Biochemist: The target is the probable chemoreceptor glutamine deamidase CheD from Pseudomonas.

Target sequence: MPDTQPSREVFLNPGEWFFGTGAIRLRTVLGSCVALVFWHPQRLLGGMCHYLLPQRAATGAEPLDGRYGNQALQLLLNAMRASKVPPTEFRINVYGGGNMFPGLVRPDNHYVGQRNVEQARRLLDMHHLRCLNWHVEGVGYRTVVFDLANGNIQLNYLALQRPLSSPQRERAL

Starting minibinder: MDKEKRFRFKLKEEDDGNLFLPLFPGITELELIYDPDDNIYYFKFKLPDGLYFIVAVEEESFDELLKLFKKYFEKEE

Folding the sequences together gives this model.
């Protein structure tokens, strides 16, 4: 019992990321943001990012900023290169991109969450990486806990209830 | 240096029940943050125990969403 040291928990706020090994649980909460989760089951090595936007509106030089999807992935790829592990050997899961208020967001699909998911697809395709599981979009927010000790991912998805009374389709949702 | 603007809101108390709570499960406070560098609005929804999540919206959606949120949240001073 005492030898199973409890993992310390690290919260990843928007824009933050982690890559490494050890008795660490990474927790994040996702609204419109997206988390990319990488796990190498033989090396017991992995990481997670939490990005807010697909890319920066104004392009700039270094340093890389984890708030932007393209740069967050590059931070993880740089860490994999530093560990001398090919990115294609990692198992990849993607979470987030939710829409708390469907029907109240404009019909022309200005959902940042959807654009964040589309960016994840684009970036993974660009780097020839295959995602095992996508749990993305939909109505509600997600809590993701990634345990680096064993690679387990716990997902809690709190979907909003829609009004059941007649008339106003998604009026407050 | 920092051009962000921040406005805080809390969920309105409801005398006749909790009709608004099912729409915002576990959410007690809202902070609106405008980031001029990306021209993006962050709706930061606070949860218990210091947790939070963000819904980012572009300027085109901001007015509609702000009207919605003012129905359920009131500005703090």
């Amino acid at each position: 019992m005492p030898d199973t040291q409890p993992s310390r928990e690290v919260f990843l706020n928007p824009g933050e990321w982690f890559f490494g090994t050890g008795a660490i649980r990474l927790r994040t909460v996702l609204g419109s943001c997206v988390a990319l989760v990488f796990w190498h089951p033989q090396r017991l090595l992995g990481g997670m990012c939490h990005y807010l936007l697909p890319q920066r509106a104004a392009t700039g030089a270094e340093p890389l900023d984890g708030r932007y999807g393209n740069q967050a992935l590059q931070l993880l790829l740089n860490a994999m290169r530093a560990s001398k592990v090919p990115p294609t050997e990692f198992r990849i899961n993607v979470y987030g991109g939710g829409n708390m208020f469907p029907g109240l967001v404009r019909p022309d699909n200005h959902y940042v969450g959807q654009r964040n998911v589309e960016q994840a697809r684009r970036l993974l395709d660009m780097h020839h990486l295959r995602c095992l599981n996508w749990h993305v979009e939909g109505v509600g927010y997600r809590t993701v806990v990634f345990d680096l000790a064993n690679g387990n991912i716990q997902l809690n998805y709190l979907a909003l209830q829609r009004p059941l009374s007649s008339p106003q389709r998604e009026r407050a949702l | 240096m920092d051009k962000e603007k921040r406005f805080r809101f809390k969920l309105k108390e409801e005398d006749d029940g909790n009709l608004f709570l099912p729409l915002f499960p576990g959410i007690t406070e809202l902070e609106l943050i405008y980031d001029p560098d990306d021209n993006i609005y962050y709706f930061k929804f606070k949860l218990p125990d210091g947790l939070y999540f963000i819904v980012a919206v572009e300027e085109e959606s901001f007015d509609e969403l702000l009207k919605l949120f003012k129905k359920y949240f009131e500005k703090e001073e």

Structural biologist: All structures and binding effects here are computed predictions, not laboratory measurements.

Biochemist: The first design changes binder Asp38 to Glu, Glu58 to Gln, Leu68 to Ala and Phe69 to Tyr. The original residues respectively touch target Leu53, Ala57 and Tyr68; form a salt bridge with Arg115; contact Leu104; and contact Phe101. Gain or loss for predicted binding?

Structural biologist: Seemingly a wash, so the parent sequence stays. Glu38 keeps only target Leu53, the salt bridge goes, and positions 68 and 69 disengage. New contacts, including binder Phe20 against target Phe101, may compensate.

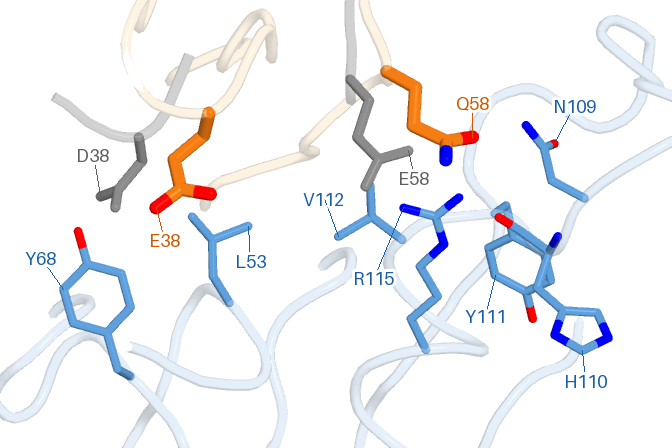
Asp38 to Glu and Glu58 to Gln near target Leu53, Tyr68 and Arg115, with old side chains gray, new ones orange and target residues blue. In every panel, a dashed line is a polar contact in that particular model; some don't hold up in repeat predictions, and the text doesn't count them.

Biochemist: Next come Tyr52 to Thr, Ala56 to Tyr, Glu58 to Asp and Leu68 to Tyr. Tyr52 touches target Asn13 and Pro14, Ala56 meets Ser32 and Val112, and the others meet Arg115 and Leu104. Is affinity expected to increase?

Structural biologist: No, a large decrease is expected. No reliable binding arrangement emerges, so contacts cannot identify the cause.

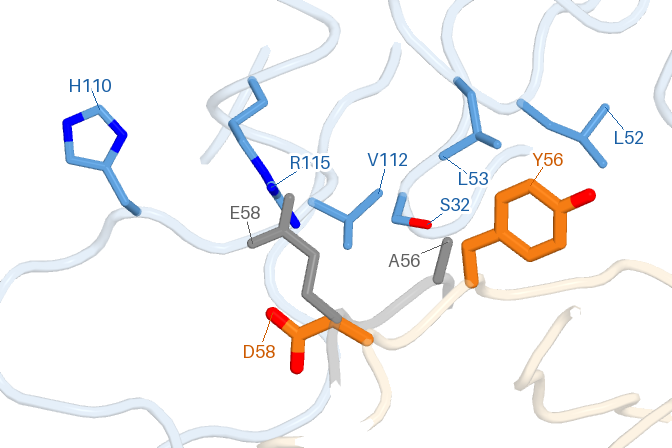
Ala56 to Tyr and Glu58 to Asp, with target Ser32, Val112 and Arg115.

Biochemist: Take Ser61 to Arg and Tyr72 to Asp, in the binder's helix. Ser61 grazes target Val105, while Tyr72 has no lasting contact. Stronger or weaker than the parent sequence?

Structural biologist: About on par, by prediction, and neither is kept. Arg61 only brushes target Val105, His110 and Tyr111, and Asp72 stays clear, suggesting both positions are peripheral.

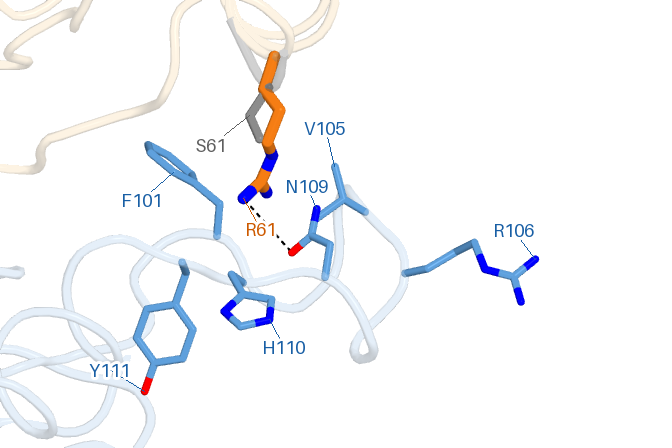
Ser61 to Arg near target Val105, His110 and Tyr111.

Biochemist: How do Tyr52 to Pro and Phe53 to Tyr, in the binder's fourth strand, alter recognition? Tyr52 hydrogen-bonds to target Asn13, and Phe53 lies against Val29, Leu30, Gly31, Met100 and Tyr141.

Structural biologist: Predicted recognition worsens greatly. The binder shifts, and Pro52 meets target Phe11 instead. Tyr53 keeps its neighbours and hydrogen-bonds to Gly31's backbone. Proline may distort the strand, or the added hydroxyl may suit this greasy patch poorly.

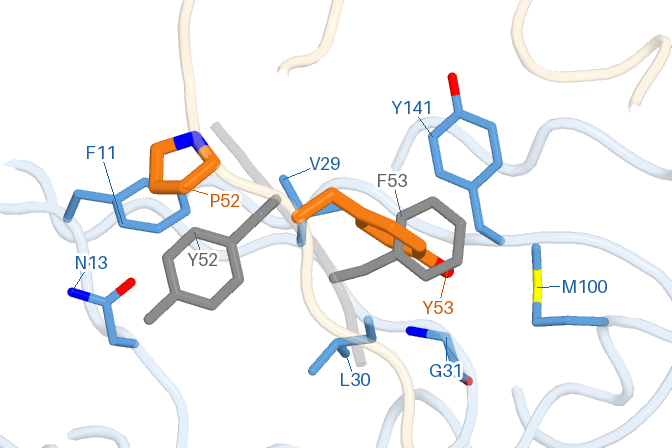
Tyr52 to Pro and Phe53 to Tyr near target Phe11, Asn13 and Gly31.

Biochemist: Now Phe43 to Val, Leu51 to Tyr, Tyr52 to Trp and Glu60 to Gln. Leu51 touches target Phe11 and Val29, Tyr52 touches Asn13 and Pro14, and the others lack stable contacts. Gain or loss?

Structural biologist: A predicted gain, and this becomes the parent sequence. Val43 reaches target Phe101, while Tyr51 hydrogen-bonds to Glu9 and touches Phe11 and Arg27. Trp52 covers Asn13 and Pro14 without the old hydrogen bond, and Gln60 grazes Arg106. Binder Asp38 now pairs with target Arg67. Better packing may explain it, though no substitution earns individual credit.

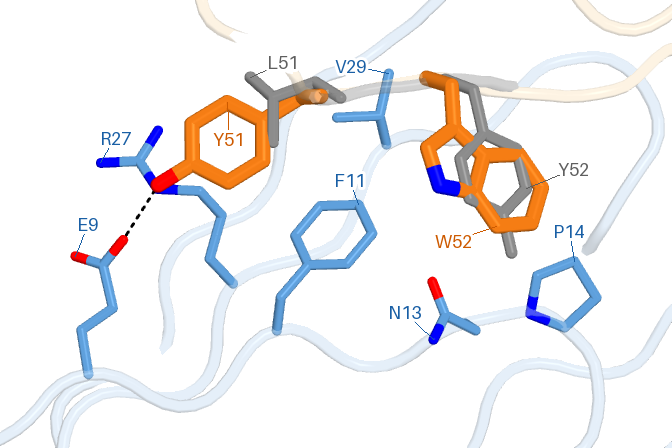
Leu51 to Tyr and Tyr52 to Trp near target Glu9, Phe11, Asn13 and Pro14.

Biochemist: Should Phe20 to Tyr with Glu58 to Lys raise affinity? Both are loop residues, Phe20 unengaged and Glu58 paired with target Arg115.

Structural biologist: No, a decrease is expected. Tyr20 remains unengaged, while Lys58 puts a positive charge beside Arg115. Repulsion plausibly contributes, and the binder shifts, losing Asp38's salt bridge too.

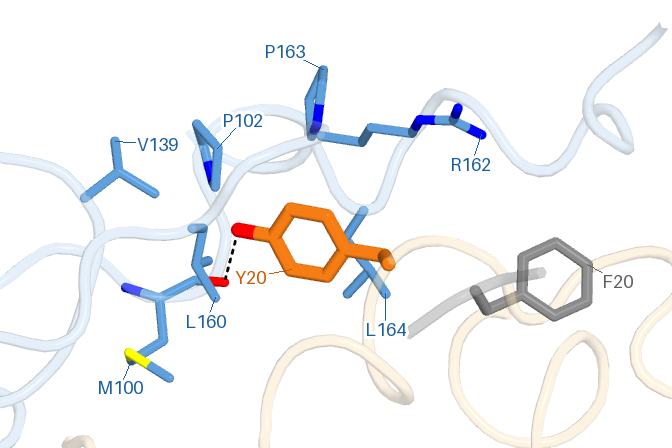
Phe20 to Tyr, with target Met100, Pro102 and Leu160.

Biochemist: Consider Leu23 to Met and Ile54 to Val. Leu23 skims target Leu160; Ile54 touches Pro14, Cys33 and Leu52 and pairs with Ser32's backbone. Stronger or weaker?

Structural biologist: Neither, in the prediction, so the parent sequence stands. Met23 still skims Leu160. Val54 loses the side-chain packing but keeps the backbone hydrogen bond, which may matter more.

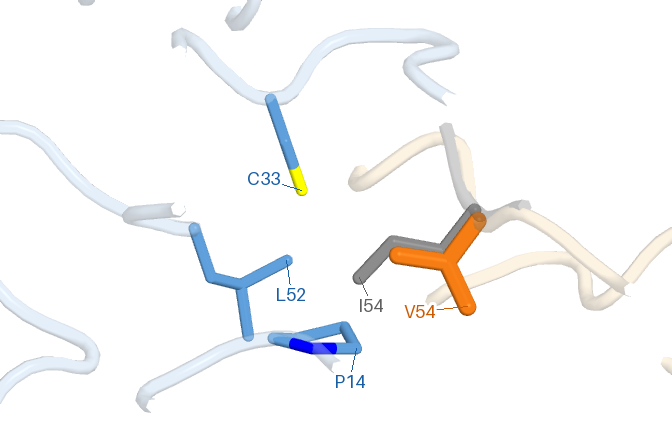
Ile54 to Val near target Pro14, Cys33 and Leu52.

Biochemist: What do Leu19 to Asp and Ile54 to Tyr do to recognition? Leu19 sits in a loop without a regular partner, and Ile54 has those same contacts.

Structural biologist: Predicted recognition improves, giving a new parent sequence. Tyr54 retains target Pro14 and the Ser32 bond, Asp19 grazes Ser166, and binder Ala56 gains target Leu52. An aromatic ring may suit Pro14, or aspartate may suit an exposed loop; their effects are not separated.

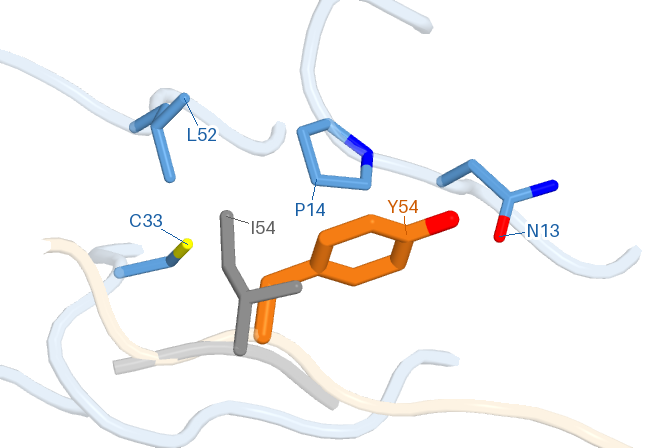
Ile54 to Tyr near target Asn13, Pro14 and Cys33.

Biochemist: Are Pro25 to Arg and Asp37 to Glu a gain or a loss? Neither loop residue holds the target consistently.

Structural biologist: Seemingly a wash for predicted binding, and neither carries forward. The replacements stay unengaged too, which probably explains it.

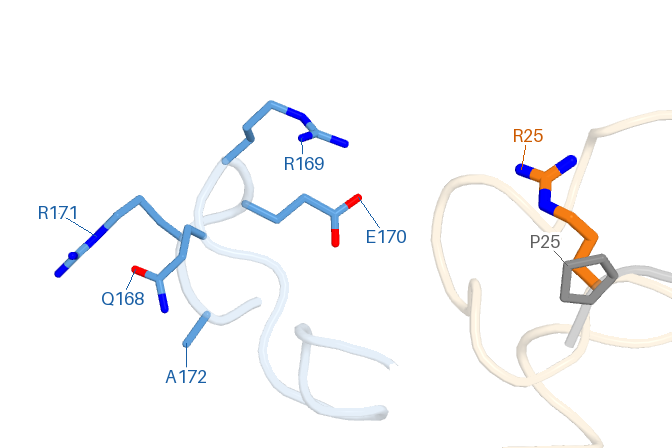
Pro25 to Arg, with target Gln168 through Ala172.

Biochemist: Is higher affinity expected from Tyr51 to Ile and Ala56 to Arg? Tyr51 rests on target Phe11; Ala56 touches Leu52 and Val112 and hydrogen-bonds through its backbone to Ser32.

Structural biologist: No, lower affinity is expected. Ile51 keeps Phe11 and Arg56 adds target Leu53, but binder Tyr54 loses its Ser32 bond. A long, charged side chain may crowd this hydrophobic spot and disturb the strand pairing.

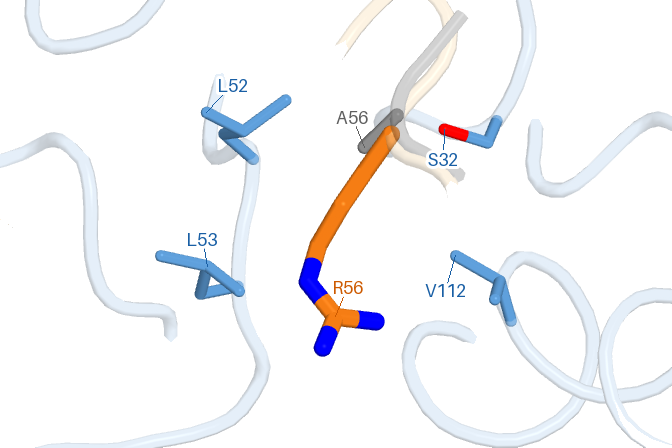
Ala56 to Arg near target Ser32, Leu52, Leu53 and Val112.

Biochemist: Then Val55 to Leu and Leu65 to Ile. Val55 touches target Met100 and Phe101, and helical Leu65 touches Phe101 and Leu104. Stronger or weaker?

Structural biologist: Predicted to be about level, leaving the parent sequence in place. Those contacts persist, and Leu55 adds target Ser32 and Asn99. Similar hydrophobic side chains appear interchangeable here.

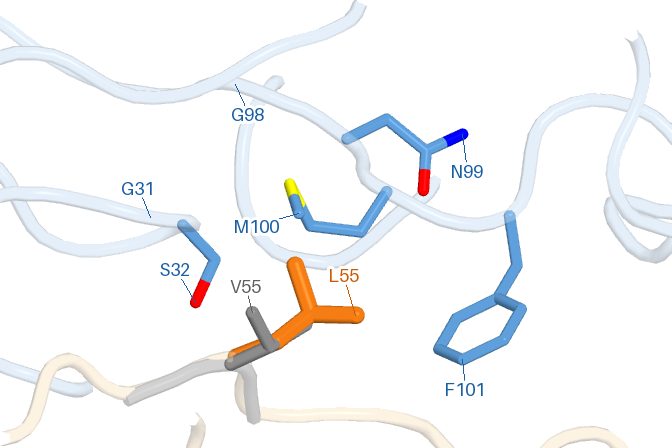
Val55 to Leu near target Ser32, Asn99, Met100 and Phe101.

Biochemist: How does recognition respond to Asp38 to Glu and Glu58 to Ala? The originals form salt bridges with target Arg67 and Arg115, respectively.

Structural biologist: It worsens in the prediction. Glu38 pairs with target Arg56 and Arg67 but approaches the like-charged Asp65. Ala58 trades its salt bridge for contact with Asn109. Either could cost something, although the first design tolerated substitutions at both positions.

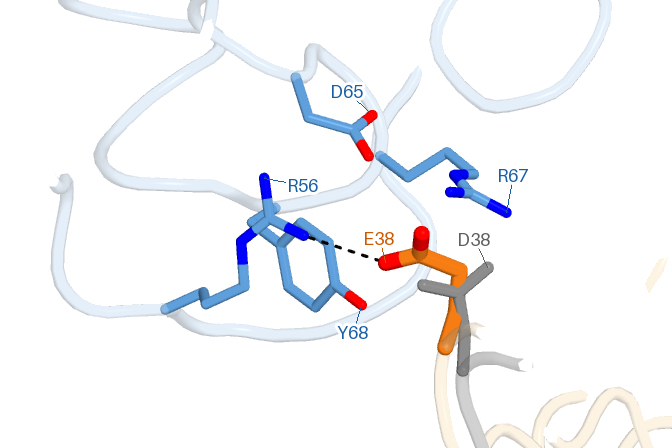
Asp38 to Glu near target Arg56, Asp65 and Arg67.

Biochemist: Gain or loss for Leu47 to Gly with Leu65 to Asn? Leu47, in the third strand, lies against target Val29 and Tyr141, and Leu65 against Phe101 and Leu104.

Structural biologist: Seemingly a loss of predicted binding. Gly47 lets go, and Asn65 only brushes its partners. Less hydrophobic surface is probably buried, and glycine may also loosen the strand.

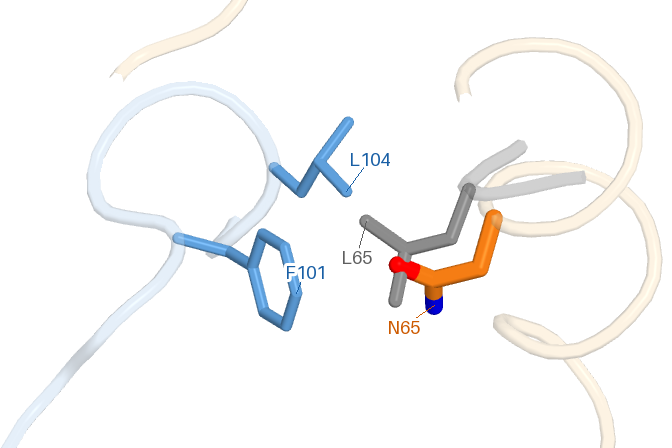
Leu65 to Asn near target Phe101 and Leu104.

Biochemist: Would Leu47 to Phe and Glu58 to Gln increase affinity? Again, Leu47 meets target Val29 and Tyr141, and Glu58 meets Arg115.

Structural biologist: No, a large decrease is expected. Phe47 keeps only Val29, Gln58 hydrogen-bonds to target His110's backbone instead, and binder Phe53 loses target Gly31. Since Gln58 was tolerated earlier, a poorly fitting ring at 47 is a suspect, though the surrounding sequence differs.

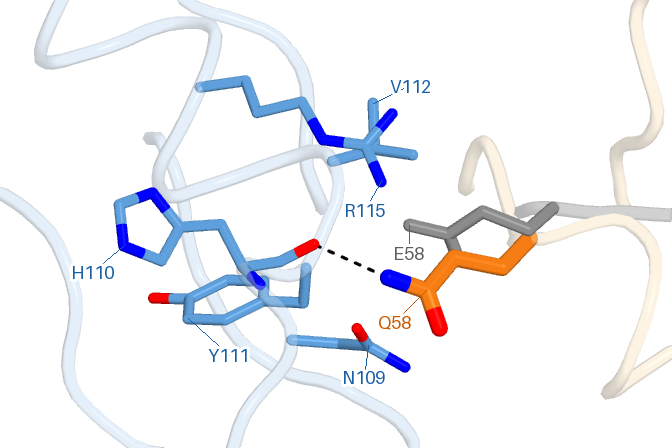
Glu58 to Gln near target His110 and Arg115.

Biochemist: Is a design with Pro22 to Val and Val55 to Thr stronger or weaker? Pro22 has no settled contact, and Val55 touches target Met100 and Phe101.

Structural biologist: Roughly equal by prediction, so neither is kept. Val22 stays clear, Thr55 holds only Met100, and Tyr54's Ser32 bond disappears. Binder Val57 reaching target Phe101 and Asp49 pairing with target Arg27 may compensate.

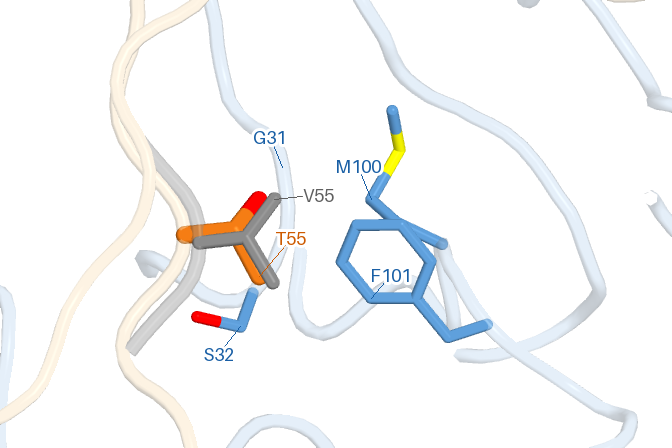
Val55 to Thr near target Met100 and Phe101.

Biochemist: How do Asp16 to Asn and Ala56 to Met affect recognition? Asp16 is an unengaged loop residue, while Ala56 meets target Ser32, Leu52 and Val112.

Structural biologist: Predicted recognition worsens. Asn16 stays unengaged. Met56 keeps those contacts and adds target Leu53, but binder Ile40 loses target Leu52. Crowding would fit all the larger residues tried at 56, although none was tested alone.

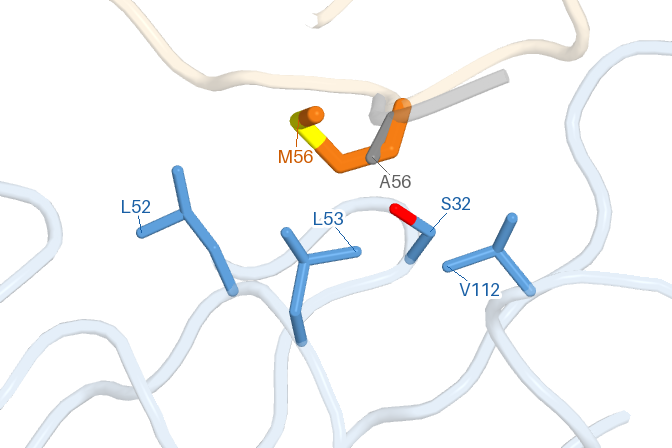
Ala56 to Met near target Ser32, Leu52, Leu53 and Val112.

Biochemist: Which design is best overall?

Structural biologist: The one carrying Leu19 to Asp, Phe43 to Val, Leu51 to Tyr, Tyr52 to Trp, Ile54 to Tyr and Glu60 to Gln. It is predicted to bind far better than the start, with a confidently modelled interface.

Final sequence: MDKEKRFRFKLKEEDDGNDFLPLFPGITELELIYDPDDNIYYVKFKLPDGYWFYVAVEEQSFDELLKLFKKYFEKEE

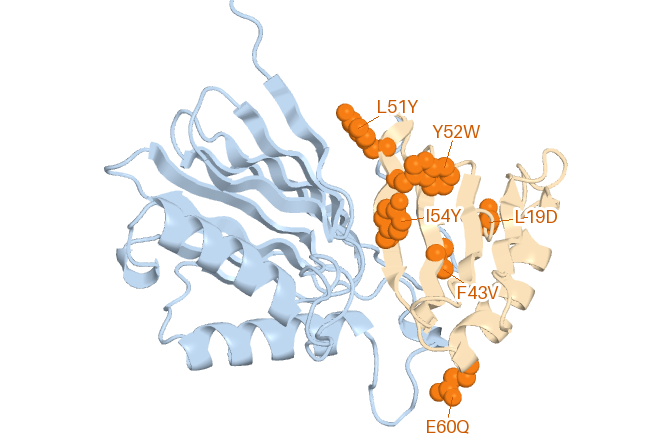
The final complex, with the target pale blue, the binder pale orange and substituted side chains as orange spheres.

Biochemist: What does this target want from a binder?

Structural biologist: The predictions favor a strand whose backbone hydrogen-bonds to target Ser32 from binder positions 54 and 56. Along it, they favor aromatics at 51 through 54, with Tyr51 on target Phe11, Phe53 among Val29, Met100 and Tyr141, and Tyr54 on Pro14. Position 55 tolerates valine, leucine or threonine, while 56 seems to need something as small as alanine.

Hydrophobic binder residues at 43, 45, 65 and 69 cover target Phe101, and leucine at 47 fits Val29 and Tyr141. Binder Asp38 and Glu58 complement target Arg67 and Arg115, though the Arg115 salt bridge is not always essential.

With the caution that substitutions always came in groups, the predictions argue against proline or threonine at 52, bulk at 56, positive charge at 58, glycine or phenylalanine at 47, and a polar residue at 65.